Reading the interface between a minibinder and an FtrD-like domain

The binder covers a surface made of loops and short helical stretches, where hydrophobic side chains lie among polar and charged ones. The target is the FtrD-like domain-containing membrane iron-sulfur protein from a Peptococcaceae bacterium, and the binder is a 90-residue miniprotein.

Target sequence: MSSGGELIINKEDITKTASFYPYESNGTYMEIIAVRANDDTVRTALNTCQVCYSSGRGYYEQLGDVLICNNCGNQFTIDQIEKIKGGCNPVPILDDMKTENDDQIAINAESLAAFEPLFANWKR

Starting binder: GKKFFFLLNADLDGFTLEELEELREDFREEKRNFIRTAERYLKKVRKQGGKLTESQKLVIEIIKDQRKFLEEQERRIEEEIRRVLERENS

Co-folded model of the target and the binder:
Amino acid sequence: MSSGGELIINKEDITKTASFYPYESNGTYMEIIAVRANDDTVRTALNTCQVCYSSGRGYYEQLGDVLICNNCGNQFTIDQIEKIKGGCNPVPILDDMKTENDDQIAINAESLAAFEPLFANWKR
Amino acid sequence: GKKFFFLLNADLDGFTLEELEELREDFREEKRNFIRTAERYLKKVRKQGGKLTESQKLVIEIIKDQRKFLEEQERRIEEEIRRVLERENS
């Protein structure tokens, strides 16, 4: 489990089946979703919902080509990750929060630290 | 617990008064927890000063939207309790 530094994702490890990366920021446990979309890009998001996060149950499970929120049951396609803001969808990790080359995505430690409050009640 | 309930936009019709009162108390606890966490974060950001990062801007927007959502759900619960009490007194 990565802690306190940038989170490195090796793109060769990422398929259309979502990978969930545990991470700890200043004592706060969180998870990052990485999954390959139909356009062959790797999409990144927090494993928590923009609306449901405070319930503690706003995390996702994959069913085929959708992610399903465990709190509200809303479904989002993998192709929608990073493309839709607001509402009941996973919190996106946007381009200014990470760096990407042909081999790796590196998510900024400072960006991950800013997300700590979204995980304060997570899975409690 | 009733953790799944507050974000389902549940149809409150059919809940007993006792169930609604329990739901209200669970929801008030969730709201208090949200407020405490949100205020701690906003205070930390304000203390740091300087330009907000894009991650901080996103989190602040999420917090604002969540506050509105929680206030609306609390109003829904309170209104349904009022309706049930009025029916019982009719």

All structures and outcomes here are model predictions, and none has been checked by experiment.

At the start, the binder's second helix runs across the site, bringing E54, S55, L58, V59, I62 and Q66 to a surface that includes the target's V51, Y53, V91, P92, D96, F115 and L118. The first helix lays T37 and Y41 against the target's P117, and the binder's N-terminal loop reaches the target's C72 and R124. Each round makes a change to the parent, meaning the best design so far, and is judged against it.

We begin with Q56M, which is predicted to bind the target just as the parent does. The binder's Q56, on the second helix, only grazes the target's A114, and methionine does the same. A more hydrophobic side chain probably gains little when so little of it is buried. The parent keeps glutamine.

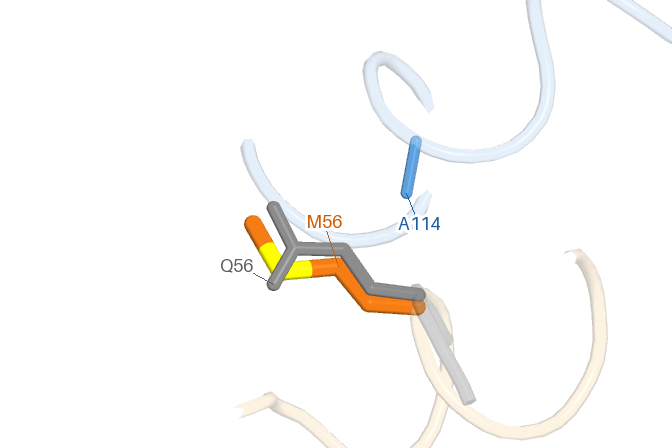
Q56M beside the target's A114, with the old side chain in gray, the new one in orange and target residues in blue. Here and below, any dashes link polar atoms that lie close in one sampled model; some don't hold up in repeat predictions, and the text doesn't count them.

S55L weakens predicted binding. The binder's S55, also on the second helix, hydrogen bonds to the target's S111 and sits against both S111 and F115. With leucine the complex cannot be modelled reliably, so there are no new contacts to read. Either the lost hydroxyl or the added bulk could be responsible. Serine stays.

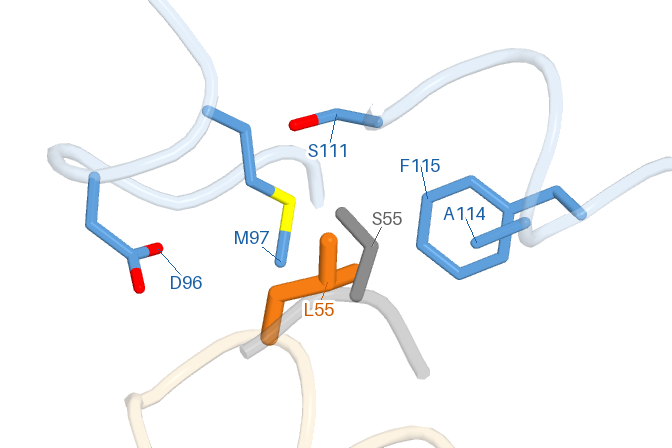
S55L with the target's D96, M97, S111, A114 and F115.

The I63S variant is expected to bind about as well as the parent. Isoleucine and serine alike just brush the target's Y53 from the second helix, which suggests that this position contributes little. Elsewhere, the binder's F4 gains contact with the target's S55, while the binder's T37 loses the target's P117. The change is not carried forward.

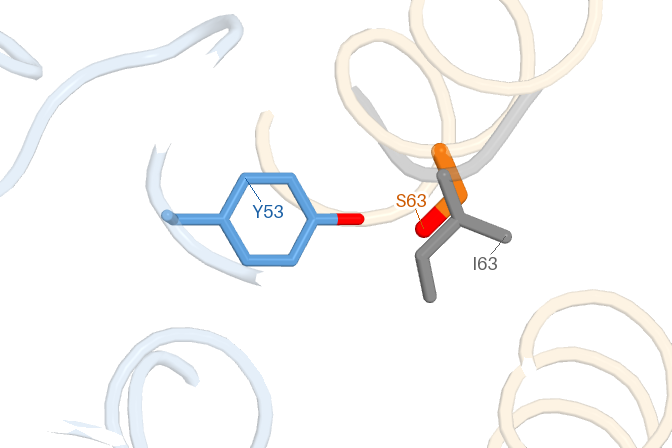
I63S next to the target's Y53.

For L7F, the prediction is no gain and no loss. This position in the binder's N-terminal loop makes no lasting contact with the target as either leucine or phenylalanine, so the ring seems to have nothing to work with. Leucine remains.

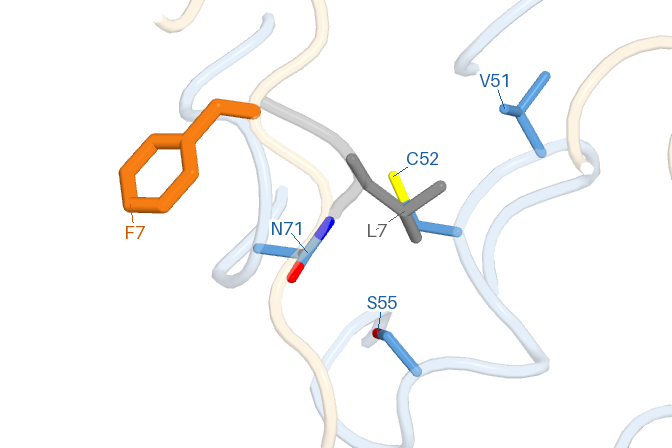
L7F with the target's V51, C52, S55 and N71.

The I62V variant binds less strongly than the parent in the model. From the second helix, the binder's I62 touches the target's Q50, Y53, V91 and L118. Valine, one carbon shorter, keeps Q50 and Y53 but loses V91 and L118. The binder's L58 picks up the target's V91 and M97, apparently without making up the difference. The likely lesson is that this hydrophobic patch needs the reach of isoleucine, which the parent retains.

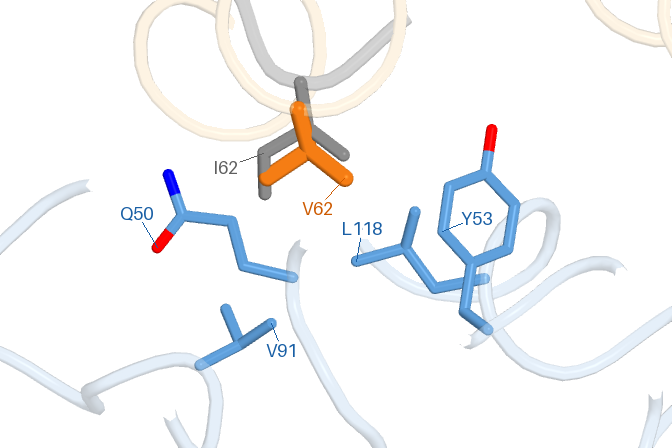
I62V among the target's Q50, Y53, V91 and L118.

Introduced into this binder, L58E is a predicted setback. The binder's L58, one helical turn from I62, rests on the target's P92, and the glutamate variant yields no dependable model of the complex. A carboxylate may be costly to bury in these largely nonpolar surroundings, though no pose is available to confirm that. The change is dropped.

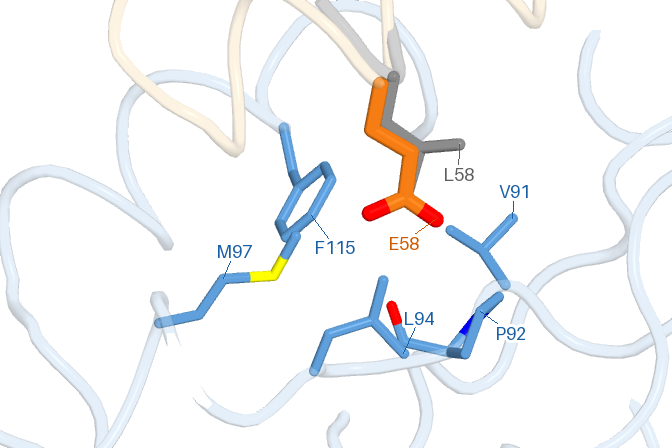
L58E with the target's V91, P92, L94, M97 and F115.

With S55A, the binder is predicted to hold the target more tightly. Alanine gives up the hydrogen bond to the target's S111, but keeps contact with S111 and F115 and adds M97. The binder's T53 also comes against the target's E110. Since the hydroxyl is dispensable, leucine's trouble was probably its size, and a small nonpolar side chain appears to suit this tight spot. The S55A variant becomes the parent.

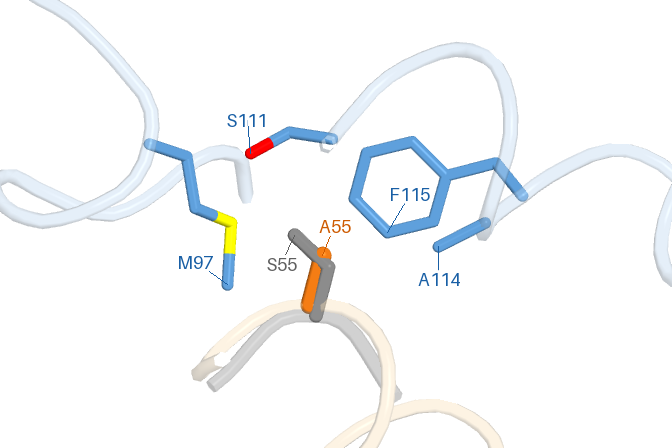
S55A with the target's M97, S111, A114 and F115.

L58V lowers the computed binding strength. In the new parent, the binder's L58 lies against the target's P92 and M97. Valine loses P92 and makes only glancing contact with V91, M97 and F115. It is still hydrophobic, so the likely problem is that it is too short to span the gap. Leucine is kept.

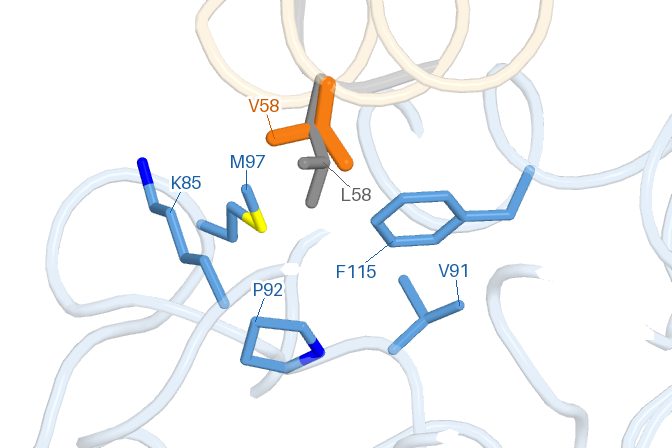
L58V with the target's K85, V91, P92, M97 and F115.

The L58K variant is expected to associate with the target less readily than the parent. Lysine keeps the contact with the target's P92 and forms hydrogen bonds to Q50 and the backbone of K85, but it loses M97. New hydrogen bonds do not guarantee a gain, since polar groups must shed water to form them. Here they seem not to repay what leucine provided, and the parent is unchanged.

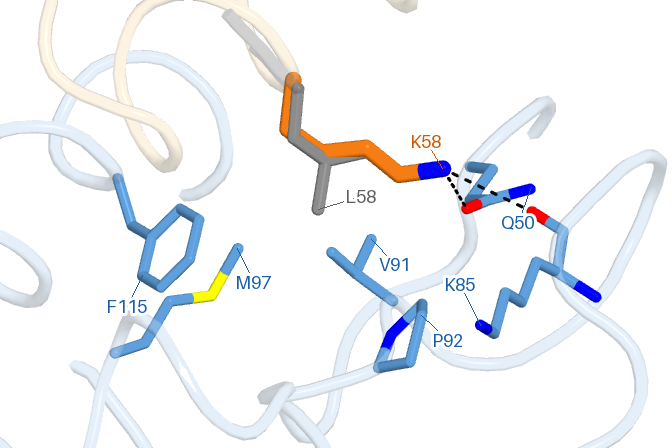
L58K with the target's Q50, K85, V91, P92 and M97.

Q66H comes out level with the parent in predicted binding. The binder's Q66, farther along the second helix, hydrogen bonds to the target's S54 and the backbone of V51, and leans on Y53. Histidine preserves all of this and fits a little more closely against S54. Both side chains can donate and accept hydrogen bonds, which plausibly makes them interchangeable here. Glutamine stays.

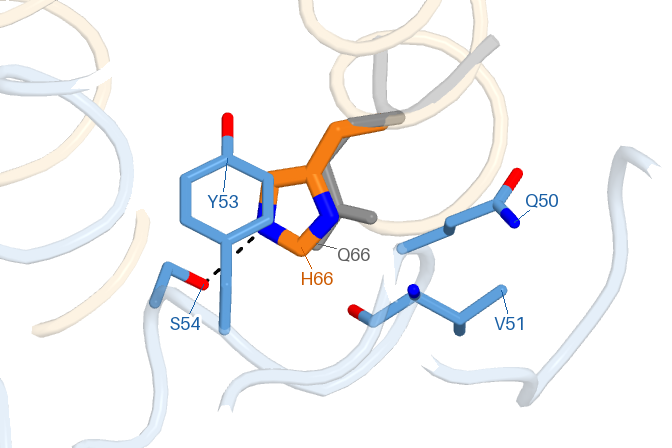
Q66H with the target's Q50, V51, Y53 and S54.

The F69H variant is predicted to bind more strongly than the parent. On the binder's second helix, phenylalanine and histidine both sit against the target's V51, so the local contact does not explain the gain. The differences lie elsewhere: the binder's E30 now meets the target's S55, its T37 meets A120, and its Q66 presses against V51. The smaller, more polar ring may let both helices settle slightly differently. This variant, S55A+F69H, becomes the parent.

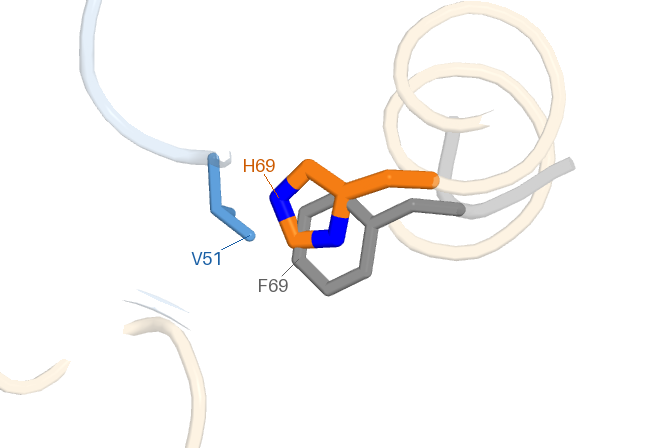
F69H beside the target's V51.

In the model, F6H is a neutral change for binding. The binder's F6, in the N-terminal loop, skims the target's N71 and C72. Histidine lies against C72 and hydrogen bonds to its backbone, and the binder's N9 gains a hydrogen bond to the target's N74. Such contacts from a loop at the rim may be worth little, and the change is not adopted.

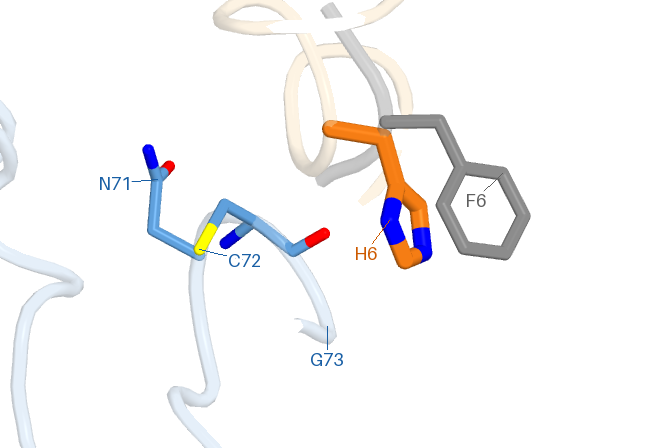
F6H with the target's N71, C72 and G73.

With E54S, the binder is expected to grip the target much as the parent does. The binder's E54, near the start of the second helix, touches the target's D96, putting negative charges close together. Serine replaces that arrangement with a hydrogen bond to D96. This looks attractive on paper, but the result suggests that the repulsion costs little, perhaps because water screens it. The parent keeps glutamate.

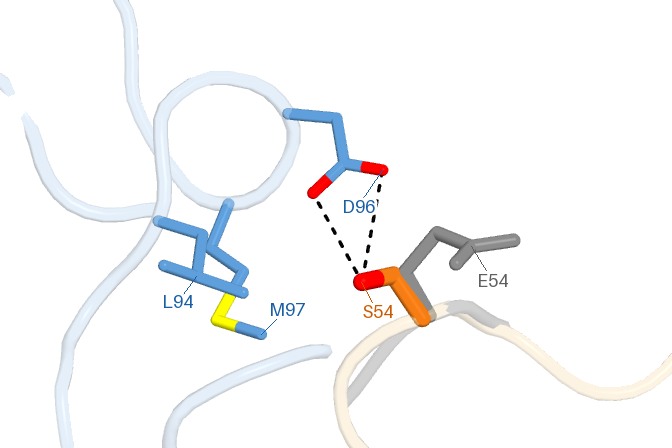
E54S with the target's L94, D96 and M97.

L58R leaves predicted binding essentially unchanged. Arginine gives up leucine's contacts with the target's P92 and M97 and hydrogen bonds to Q50 and the backbone of K85, while the binder's V59 loses the target's L118. Lysine made the same hydrogen bonds and fared worse, although in a parent without F69H, and the contacts do not explain the difference. Position 58 is therefore not strictly hydrophobic, but leucine stays.

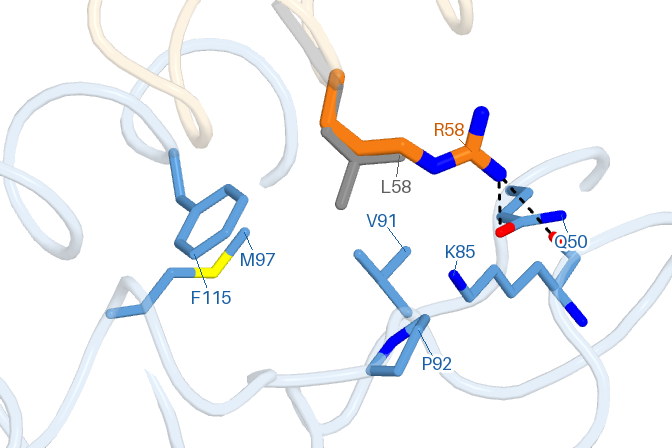
L58R with the target's Q50, K85, V91, P92 and M97.

The F4P variant is computed to bind as readily as the parent. The binder's F4, in the N-terminal loop, has only a faint contact with the target's N71, and proline has no persistent contact at all. Losing the ring and restricting the backbone seem to matter little here. The parent stands.

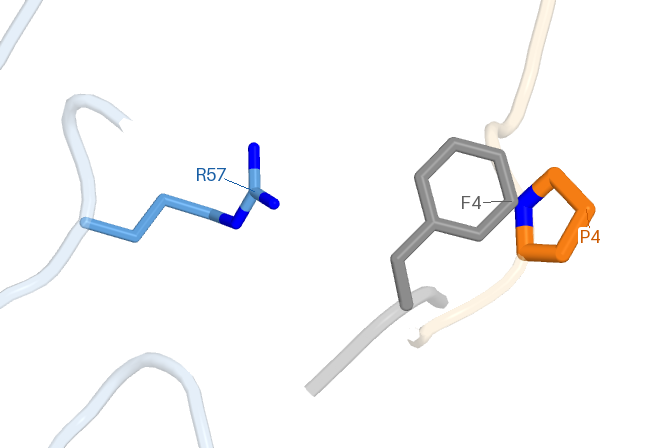
F4P near the target's R57.

A55F is dropped, because it is predicted to bind far worse than the parent. The binder's A55 nestles against the target's M97, S111 and F115, whereas phenylalanine leaves no trustworthy pose. Taken with the leucine result, this points to a size limit: a large side chain probably keeps the second helix from seating, however well its hydrophobicity matches its neighbours.

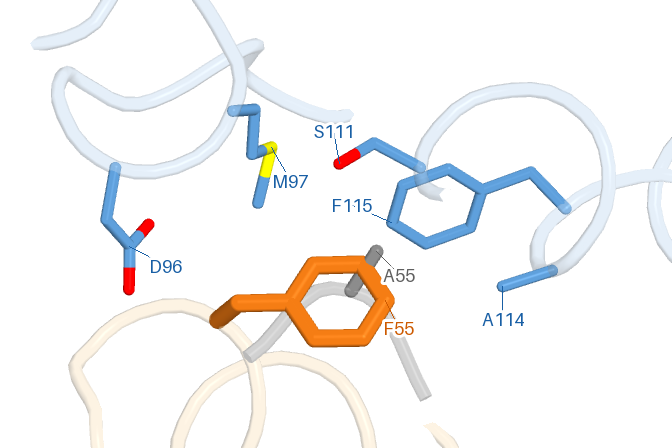
A55F with the target's D96, M97, S111, A114 and F115.

The F6Y variant binds about as strongly as the parent in the model. Tyrosine turns phenylalanine's light touch on the target's N71 and C72 into firmer contact with C72. As with histidine, a closer fit in this part of the binder's loop brings no evident benefit, and phenylalanine remains.

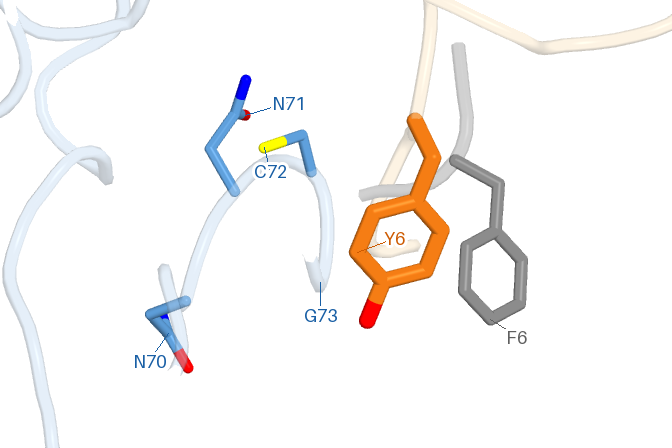
F6Y with the target's N70, N71, C72 and G73.

F4D is predicted to neither help nor hurt binding. Where the binder's F4 grazes the target's N71, aspartate grazes N70 and N71. A position that accepts a ring, a proline or a negative charge probably does little at the interface. The change is left out.

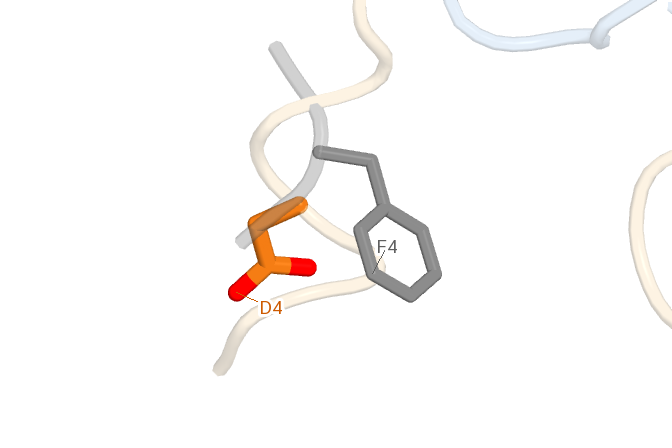
F4D, with the old binder laid onto the new pose and no target residue close enough to be drawn.

The best design overall is S55A+F69H. It is predicted to bind far better than the starting binder, and its interface is modelled with confidence.

Final binder: GKKFFFLLNADLDGFTLEELEELREDFREEKRNFIRTAERYLKKVRKQGGKLTEAQKLVIEIIKDQRKHLEEQERRIEEEIRRVLERENS

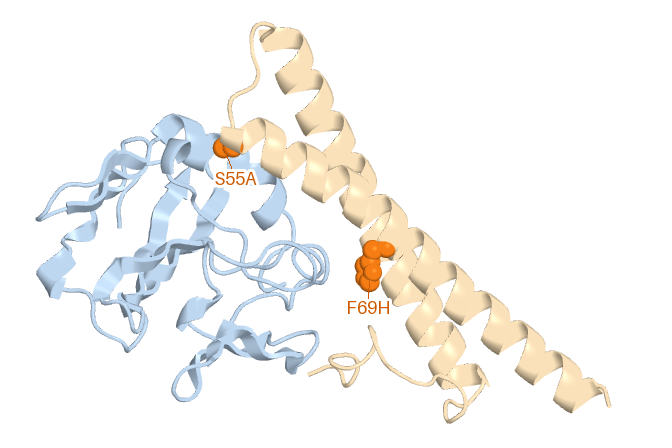
The whole final complex, with the target in pale blue, the binder in pale orange and the side chains changed by S55A+F69H as orange spheres.

What does this target want from a binder? The predictions favor a closely fitted second helix with the right side-chain size at each position. Binder position 55 should be small, with alanine the best tried against the target's M97, S111 and F115. Position 62 favors isoleucine over valine, probably to reach the target's V91 and L118. At position 58, leucine covers the target's P92 and M97, and arginine is a tolerated alternative. Position 66 takes glutamine or histidine, which hydrogen bond to the target's V51 backbone and S54, and position 69 favors histidine over phenylalanine beside V51.

Other binder residues support the modelled interface but were never varied. V59 contacts the target's F115 and L118. On the first helix, D26 forms a salt bridge with the target's R124, E30 hydrogen bonds to its S54 and S55 backbone, F34 meets Y53, and T37 and Y41 cover P117.

The predictions argue against bulk at binder position 55, shortening at 62, and valine, glutamate or lysine at 58. They show little return from the changes tried at 4, 6, 7, 54, 56 and 63, even where a new hydrogen bond appears.